# Interface substitutions in a minibinder against a bacterial cyclophilin-like domain

A surface that mixes aromatic rings with charged side chains poses a double problem: a binder must cover the rings without leaving nearby polar groups cut off from both water and partners. The target here, a bacterial cyclophilin-like domain-containing protein, presented such a surface across its strands and loops.

Target sequence: MYRRAFLCLTLLAFGWAGPMQAEPSAAKDTTAMTKIRVILPDATLTATLDNSAAGRSFAALLPMDLTLNDYHGIEKISDLPGKLDTTGAPRAYKPETGDITLYAPWGNLAIFIKPFSSAAGLVRLGTFDGAIAPLQKSGALSARFELAE

Starting binder sequence: FEELFSKLNKIPYKFWKLIQNPNISPEELEEALEEAIENVNSLLERLKERLAEEEDPEEREEVTMRIEVAEIRFELDKEDARKRIEELRAQQ

A model of the two together, with the target as the first chain:
């Protein structure tokens, strides 16, 4: 049943009181809408991953340390330690500033610090929650990616 | 088309790795750039020839867009390489 049935609903005697927390969707939905921290030398940023096969497989790689390198002054990019599952992803995506993406043809992480043209094989994984000024510095940046609580 | 795009995608990836190499000489990077230009132009030409024979309008539109993006990215790759070469020469 129903969202209300979920939401509300669910006063079910399932042992859940107030917000229902049985094994079901509420807890998994919260986990599936994954927040991450990206720790840079001078700042810590937060981002929200998409609830998609790609977003979930990216989360499964965390925690990890990457070196983010400049690419054209448009992206910060790095190789990834594993392959992502792009099932269900659109064939192309038009990136916006703050997007966290996979470029499937290279298999690399690409964080966009400026917009770019729609590109085949680009898969959005998530986006930063706010301003990304610390990422917009020229040069390589050490970054630790980890789940945020 | 996918075989040609696969080859085309490898050139900028390898080239980006070379730009990141702290020990590359400007002469090595120049040679790599010249070779990349020749190879990318050849692959783009083959893609455009194959595109001219494609009759499916959706496939034509998709391939056209992919070629245009590849051209834009490679122009940026060349700019980055030329800046890196100038930087390396200034350090000699």
């Amino acid at each position: 049943m129903y969202r209300r049935a979920f939401l509300c609903l669910t006063l079910l005697a399932f042992g859940w009181a107030g917000p229902m927390q049985a094994e079901p969707s509420a807890a998994k939905d919260t986990t599936a809408m994954t927040k991450i921290r990206v720790i840079l030398p001078d700042a810590t940023l937060t981002a929200t991953l998409d609830n998609s096969a790609a977003g979930r497989s990216f989360a499964a790689l965390l925690p990890m340390d990457l070196t983010l390198n400049d690419y054209h002054g448009i992206e910060k990019i790095s190789d990834l330690p594993g392959k992502l599952d792009t099932t269900g992803a659109p064939r192309a995506y038009k990136p916006e500033t703050g997007d966290i993406t996979l470029y499937a043809p290279w298999g690399n992480l690409a964080i966009f610090i400026k917009p770019f043209s729609s590109a085949a094989g680009l898969v959005r994984l998530g986006t930063f929650d706010g301003a990304i000024a610390p990422l917009q510095k020229s040069g390589a940046l050490s970054a630790r990616f980890e789940l945020a609580e | 088309f996918e075989e040609l795009f696969s080859k085309l995608n490898k050139i900028p990836y390898k080239f980006w790795k070379l730009i990141q190499n702290p020990n590359i000489s400007p002469e090595e990077l120049e040679e790599a750039l010249e070779e990349a230009i020749e190879n990318v132009n050849s692959l783009l030409e083959r893609l455009k020839e194959r595109l001219a024979e494609e009759e499916d309008p959706e496939e034509r539109e998709e391939v056209t867009m992919r070629i245009e993006v590849a051209e834009i990215r490679f122009e940026l790759d060349k700019e980055d390489a030329r800046k890196r070469i100038e930087e390396l020469r200034a350090q000699q």

The 92-residue minibinder faced the target with helices 1 and 3. Each design was made from, and compared with, the best one so far, called the working design. All structures and binding effects were computed, and only experiments could confirm them.

## 1. Y13D and E62W

The binder's Tyr13, in helix 1, hydrogen-bonded to target Asp79 and lay against Trp106, while its Glu62, in helix 3, formed a salt bridge with target Arg91. With Y13D and E62W, predicted affinity fell, and the starting binder was kept. The variant could not be placed reliably. Aspartate may have repelled Asp79, and tryptophan could not preserve the salt bridge.

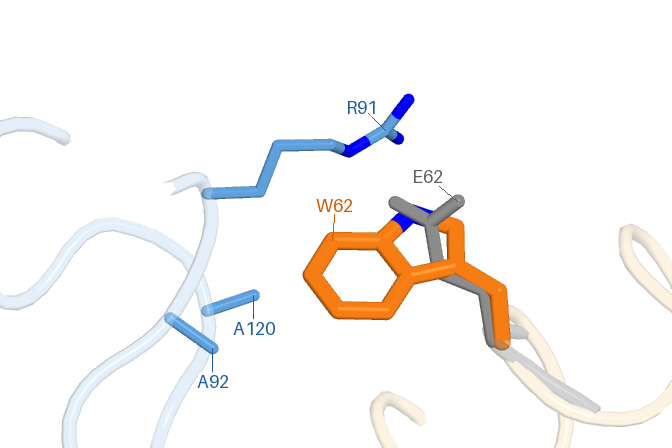
E62W laid onto the earlier pose, with the old side chain gray, the new one orange, and target Arg91, Ala92 and Ala120 blue. Dashes in these pictures mark polar contacts in a single prediction; the text follows the consensus of the predictions, so the two can differ.

## 2. W16V, Q20S and D80T

Binder Trp16 contacted target Asn69, Tyr71 and Ile77 and hydrogen-bonded to the Asp70 backbone. Binder Gln20 also touched Asn69, and binder Asp80 met target His72, bonding to its backbone. W16V, Q20S and D80T gave a worse predicted binder. Its position was uncertain, but valine probably left much of the indole's footprint uncovered.

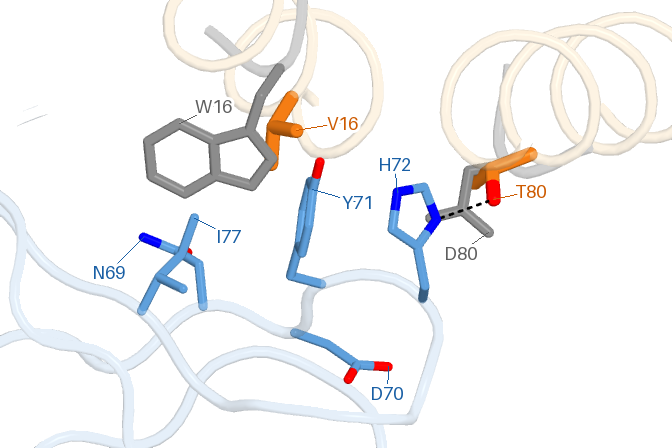
W16V and D80T with target Asn69, Asp70, Tyr71, His72 and Ile77.

## 3. N9S, Y13L and D77P

Binder Asn9 touched target Pro105 and made a backbone hydrogen bond to Trp106. The binder's Tyr13 engaged target Asp79 and Trp106, and its Asp77 hydrogen-bonded to target Tyr71 and His72. Between the working design and this variant, the prediction favored the working design. No dependable complex emerged. Proline could not supply the carboxylate's hydrogen bonds and may have distorted helix 3.

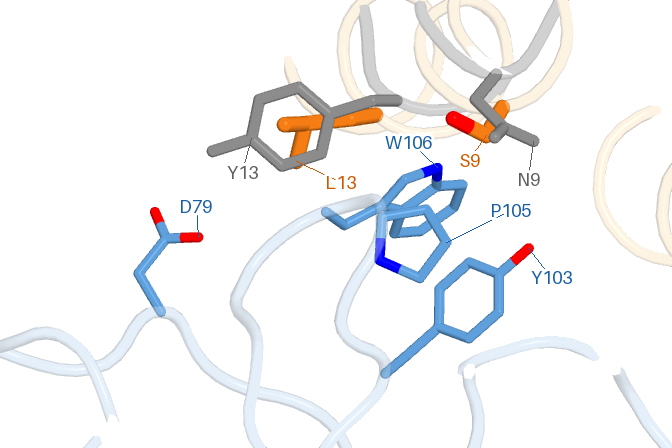
N9S and Y13L laid onto the earlier pose, near target Asp79, Pro105 and Trp106.

## 4. N9R, Y13E and L76R

Charged side chains replaced binder Asn9 and Tyr13, both in contact with target Trp106, and binder Leu76, which rested on target His72. Predicted binding suffered. The new contacts could not be assigned, although glutamate near target Asp79 suggested the same repulsion as aspartate in design 1.

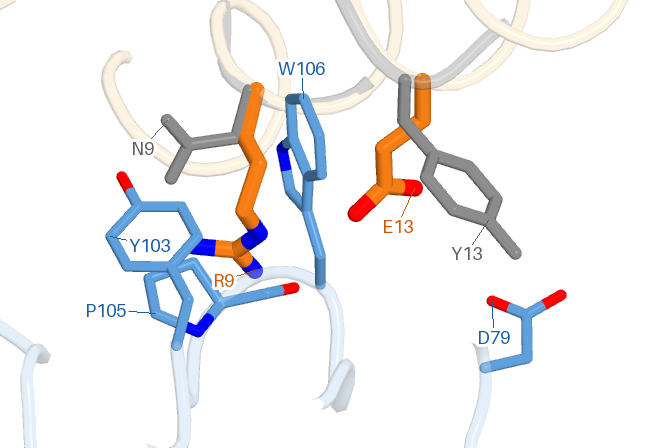
N9R and Y13E laid onto the earlier pose, near target Asp79, Pro105 and Trp106.

## 5. Y13M, E62M and R73Q

The binder's Tyr13, Glu62 and Arg73 had polar partners in target Asp79, Arg91 and Glu75, respectively, and Arg73 also leaned on target Phe116. With Y13M, E62M and R73Q, computed affinity dropped. The binding geometry was unresolved, but the neutral replacements may have left the target's charges poorly compensated.

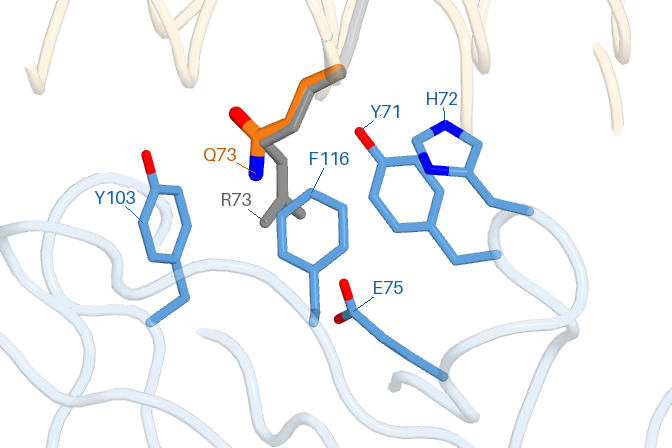
R73Q laid onto the earlier pose, near target Tyr71, Glu75 and Phe116.

## 6. N9D, Y13I and L76M

Binder Asn9 and Tyr13 bordered the target loop carrying Pro105 and Trp106, and binder Leu76 contacted target His72. N9D, Y13I and L76M yielded a weaker binder in the prediction. With no trustworthy structure, the loss could not be traced to any single substitution.

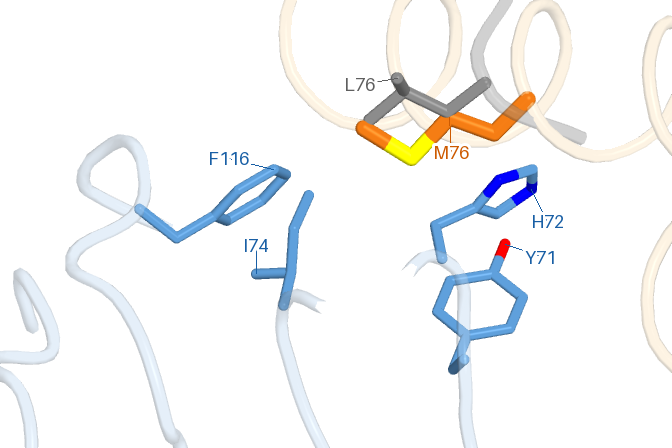
L76M with target Tyr71, His72, Ile74 and Phe116.

## 7. N9F and P12W

Aromatic residues replaced binder Asn9, beside target Pro105, and binder Pro12, against target Trp106. Of the two designs, the working design, still the starting sequence, was expected to bind better. The variant had no well-defined placement, and its large rings may have crowded this loop.

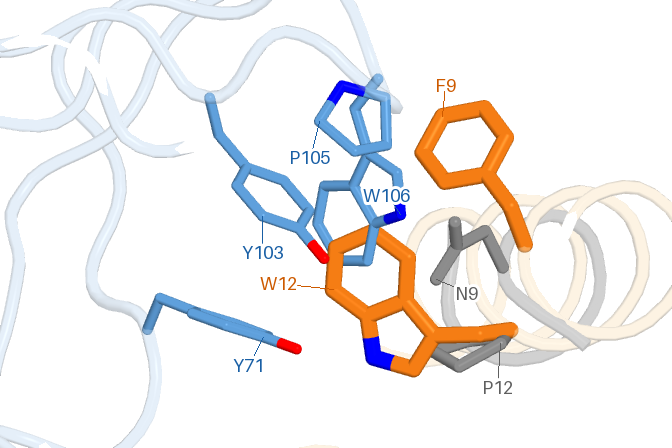
N9F and P12W laid onto the earlier pose, near target Tyr103, Pro105 and Trp106.

## 8. Y13K, V69T and E71M

Binder Tyr13 engaged target Asp79 and Trp106. In helix 3, Val69 only grazed target Phe116, Ser117 and Ser118, while binder Glu71 had no consistent target partner. With Y13K, V69T and E71M, predicted binding improved greatly, and this became the working design.

Lys13 lay against Trp106 and hydrogen-bonded to its backbone. Thr69 settled against target Tyr103 and Ala119 and hydrogen-bonded to the Ala120 backbone, whereas Met71 remained unengaged. Elsewhere, binder Trp16, Glu62 and Leu76 gained packing with target Trp106, Arg91 and Phe116, respectively. The binder's Asn9 lost its backbone hydrogen bond, its Pro12 drew away from Trp106, and its Arg73 left Phe116.

Threonine is about the size of valine but carries a hydroxyl, which plausibly suited the exposed loop backbone. Lysine offered a hydrocarbon stem to the indole and a positive charge near Asp79. Neither substitution was tested alone, so the credit could not be divided.

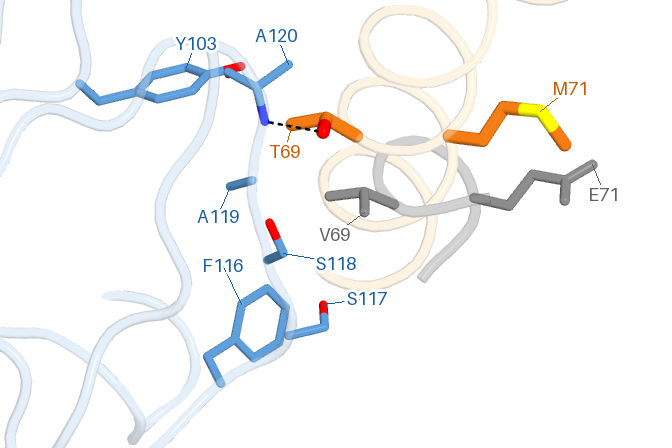
V69T and E71M with target Tyr103, Phe116, Ala119 and Ala120.

## 9. A36S, T69V and I72E

Binder Ala36, in helix 2, made no lasting target contact. Binder Thr69 engaged target Tyr103, Ala119 and Ala120, and binder Ile72 rested on target Phe116. With A36S, T69V and I72E, modelled affinity fell sharply. The complex could no longer be predicted with confidence. Losing the hydroxyl and placing a carboxylate beside a phenyl ring were both plausible costs.

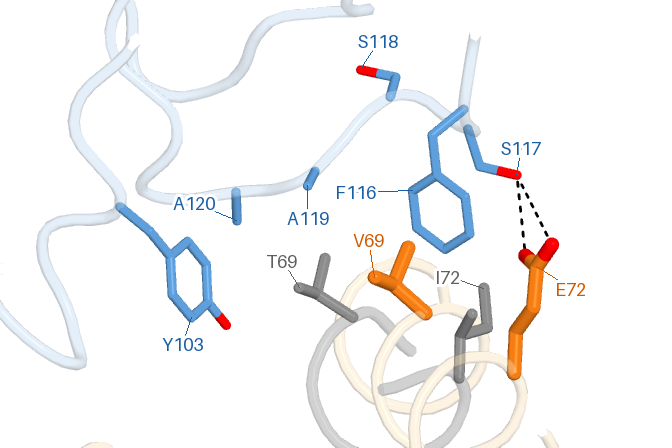
T69V and I72E with target Tyr103, Phe116, Ala119 and Ala120.

## 10. E62D and I72K

Binder Glu62 formed a salt bridge with target Arg91, and binder Ile72 contacted target Phe116. E62D and I72K brought essentially no change in predicted binding and were not retained. Asp62 still touched Arg91 without the salt bridge, and Lys72 exchanged Phe116 for a hydrogen bond to target Ser117. That bond may have offset the losses, or the original contacts may have contributed little.

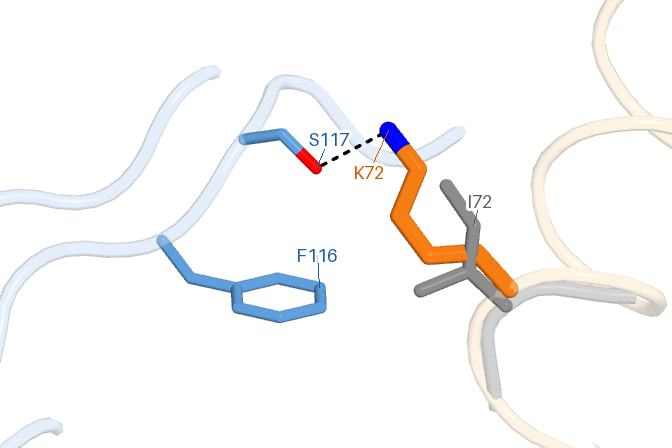
I72K with target Phe116 and Ser117.

## 11. P12L and L76M

Binder Pro12 now scarcely reached target Trp106, while binder Leu76 lay against target His72 and Phe116. Of the working design and the P12L, L76M variant, the better predicted binder was the variant, which was carried forward.

Leu12 made firm contact with Trp106, as did binder Asn9, and Met76 kept leucine's partners. Leucine at position 12 probably offered more nonpolar reach and a more regular helix, while flexible methionine may have fitted the rings better. L76M had also appeared in the weaker design 6, a reminder that a combined result need not describe each substitution.

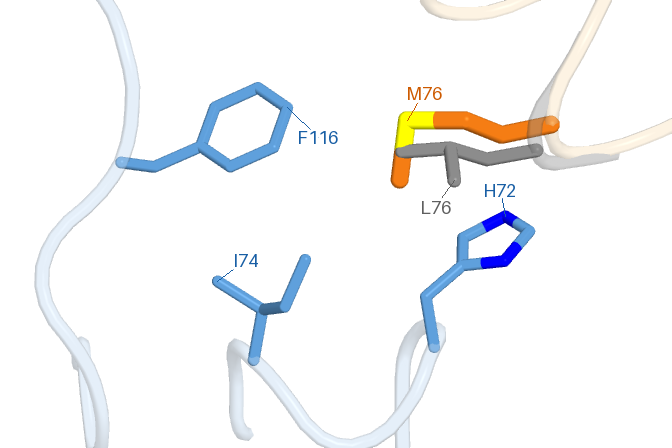
L76M with target His72, Ile74 and Phe116.

## 12. K17R, E58A and M76S

Binder Lys17 formed a salt bridge with target Asp79, binder Glu58 skimmed target Arg91, and binder Met76 spanned target His72 and Phe116. With K17R, E58A and M76S, computed binding suffered badly. Arg17 kept the salt bridge and Ala58 had no stable contact. Ser76 reached only His72, against which binder Asp80 no longer packed. Serine was probably too small to fill the space between the rings.

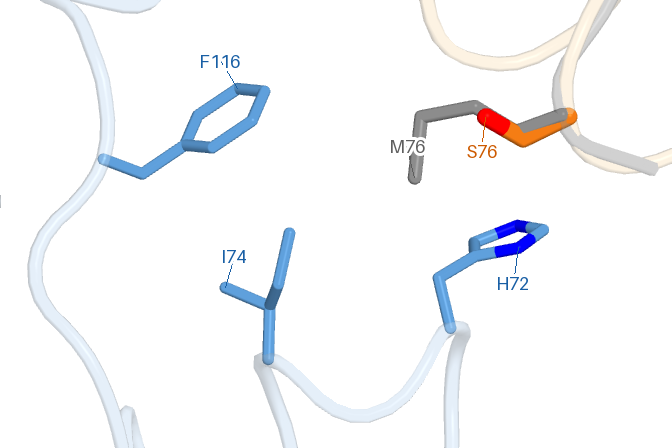
M76S with target His72, Ile74 and Phe116.

## 13. R66E, I72A and D77E

Along binder helix 3, Arg66 touched target Ala120, Ile72 covered target Phe116, and Asp77 hydrogen-bonded to target Tyr71 and His72. With R66E, I72A and D77E, predicted affinity dropped steeply. Glu66 hardly reached Ala120, and Ala72 lost Phe116. Glu77 kept Tyr71 and met target Trp106 but gave up the His72 bond. Reduced packing and a displaced carboxylate likely outweighed the new contacts, which included binder Trp16 with target Asn69.

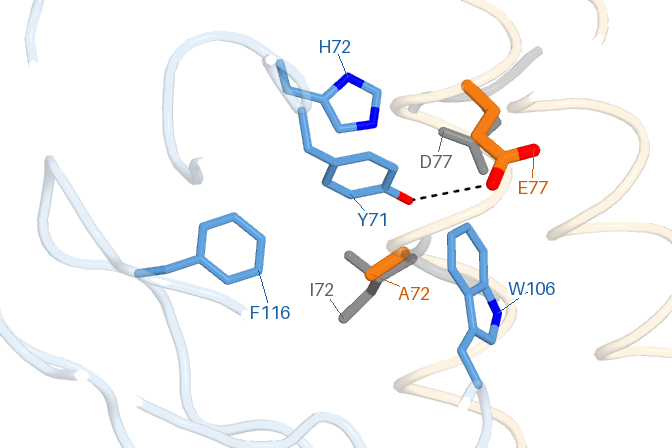
D77E and I72A with target Tyr71, His72, Trp106 and Phe116.

## 14. K13S and R66L

Binder Lys13 held the ring and backbone of target Trp106 and by now also formed a salt bridge with Asp79. Binder Arg66 rested on target Ala120. K13S and R66L produced a worse predicted binder. Ser13 still touched Trp106 but lost the polar bonds. Leu66 kept Ala120, joined by binder Met65, while binder Ile72 left target Phe116. The loss of lysine's reach and charge seemed the likelier cause.

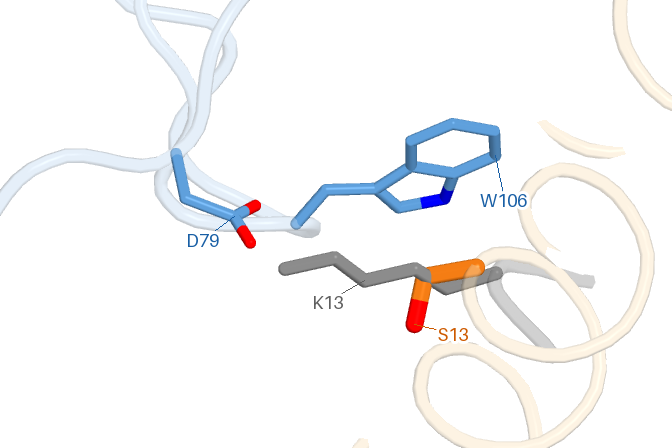
K13S with target Asp79 and Trp106.

## 15. L12M, K13Y and R73A

Binder Leu12 and Lys13 flanked target Trp106, with the lysine also paired to Asp79. Binder Arg73 now lay among target Tyr71, Tyr103 and Trp106. Of the two designs, the working design was predicted to bind far better. Met12 only brushed Trp106, and Ala73 made marginal contact with target Tyr71 and His72. Tyr13 hydrogen-bonded to Asp79 and touched Trp106, but lacked the salt bridge and backbone bond. Vacating the aromatic cluster probably compounded the losses along helix 1.

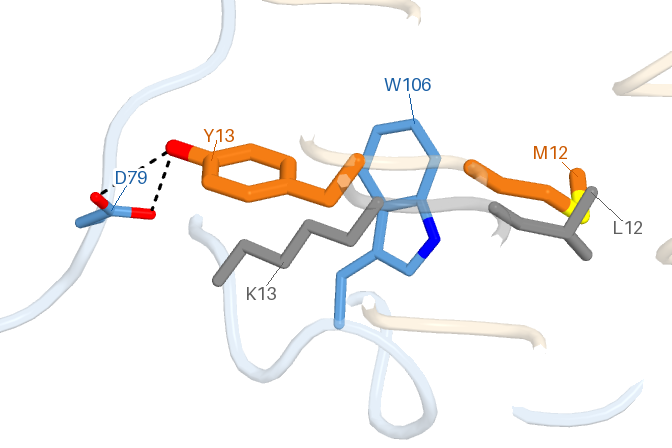
K13Y and L12M with target Asp79 and Trp106.

## 16. I72V, R73I and M76R

The binder's Ile72 contacted target Phe116, its Arg73 the aromatic cluster, and its Met76 target His72 and Phe116. With I72V, R73I and M76R, modelled binding deteriorated greatly. Val72 kept Phe116, while Ile73 kept target Tyr103 and Trp106 but lost Tyr71. Arg76 added Tyr71 contact, a backbone hydrogen bond to His72 and a salt bridge with target Glu75, yet binder Asp77 lost its His72 bond. The added interactions may not have repaid the cost of partly burying a charge and disturbing its neighbors.

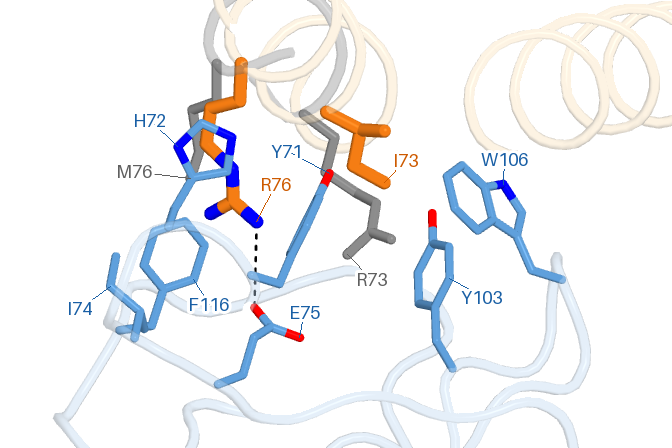
M76R and R73I with target Tyr71, His72, Glu75, Tyr103, Trp106 and Phe116.

## 17. K7R, E58D and D80E

Binder Lys7, in helix 1, had no persistent target contact, binder Glu58 just reached target Arg91, and binder Asp80 touched and hydrogen-bonded to target His72. With K7R, E58D and D80E, predicted affinity rose, and all three were retained.

Arg7 remained unengaged, Asp58 made a backbone hydrogen bond with Arg91, and Glu80 touched His72 without a hydrogen bond. Binder Trp16 shifted from target Ile77 to His72. The Arg91 bond may have helped, but these mixed changes did not clearly explain the gain.

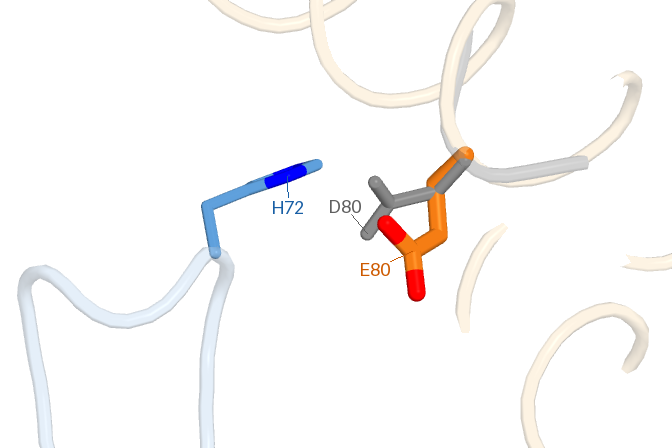
D80E with target His72.

## The resulting binder and the target's preferences

Design 17 was the best overall and was predicted to bind far better than the start, with a confidently modelled interface. It carried K7R, P12L, Y13K, E58D, V69T, E71M, L76M and D80E.

Final binder sequence: FEELFSRLNKILKKFWKLIQNPNISPEELEEALEEAIENVNSLLERLKERLAEEEDPDEREEVTMRIETAMIRFEMDKEEARKRIEELRAQQ

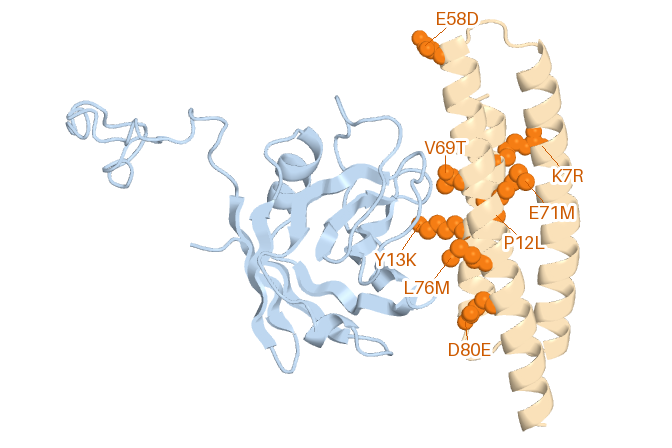
The final complex, with the target pale blue, the binder pale orange, and side chains that differ from the start as orange spheres.

Because substitutions came in groups, the preferences at single positions remained inferences. On binder helix 1, the predictions favored surrounding target Trp106 with an aliphatic Leu12, a long cationic Lys13 and an aromatic Trp16, while Lys13 and Lys17 paired with target Asp79.

On helix 3, they favored a small hydroxyl side chain at position 69 for the target's Ala120 backbone, arginine at 73 across its aromatic cluster, a flexible nonpolar residue at 76 between its His72 and Phe116, and a short carboxylate at 77 for its Tyr71 and His72. Binder position 72 accepted isoleucine or lysine, and a salt bridge from position 62 appeared dispensable.

The predictions disfavored designs with an acid at binder position 13, bulky rings at both 9 and 12, proline or glutamate at 77, glutamate at 72, arginine at 76, or much smaller side chains at 13, 16, 72, 73 or 76. Overall, they favored covering the target's rings closely while giving its loop backbones hydrogen-bonding partners.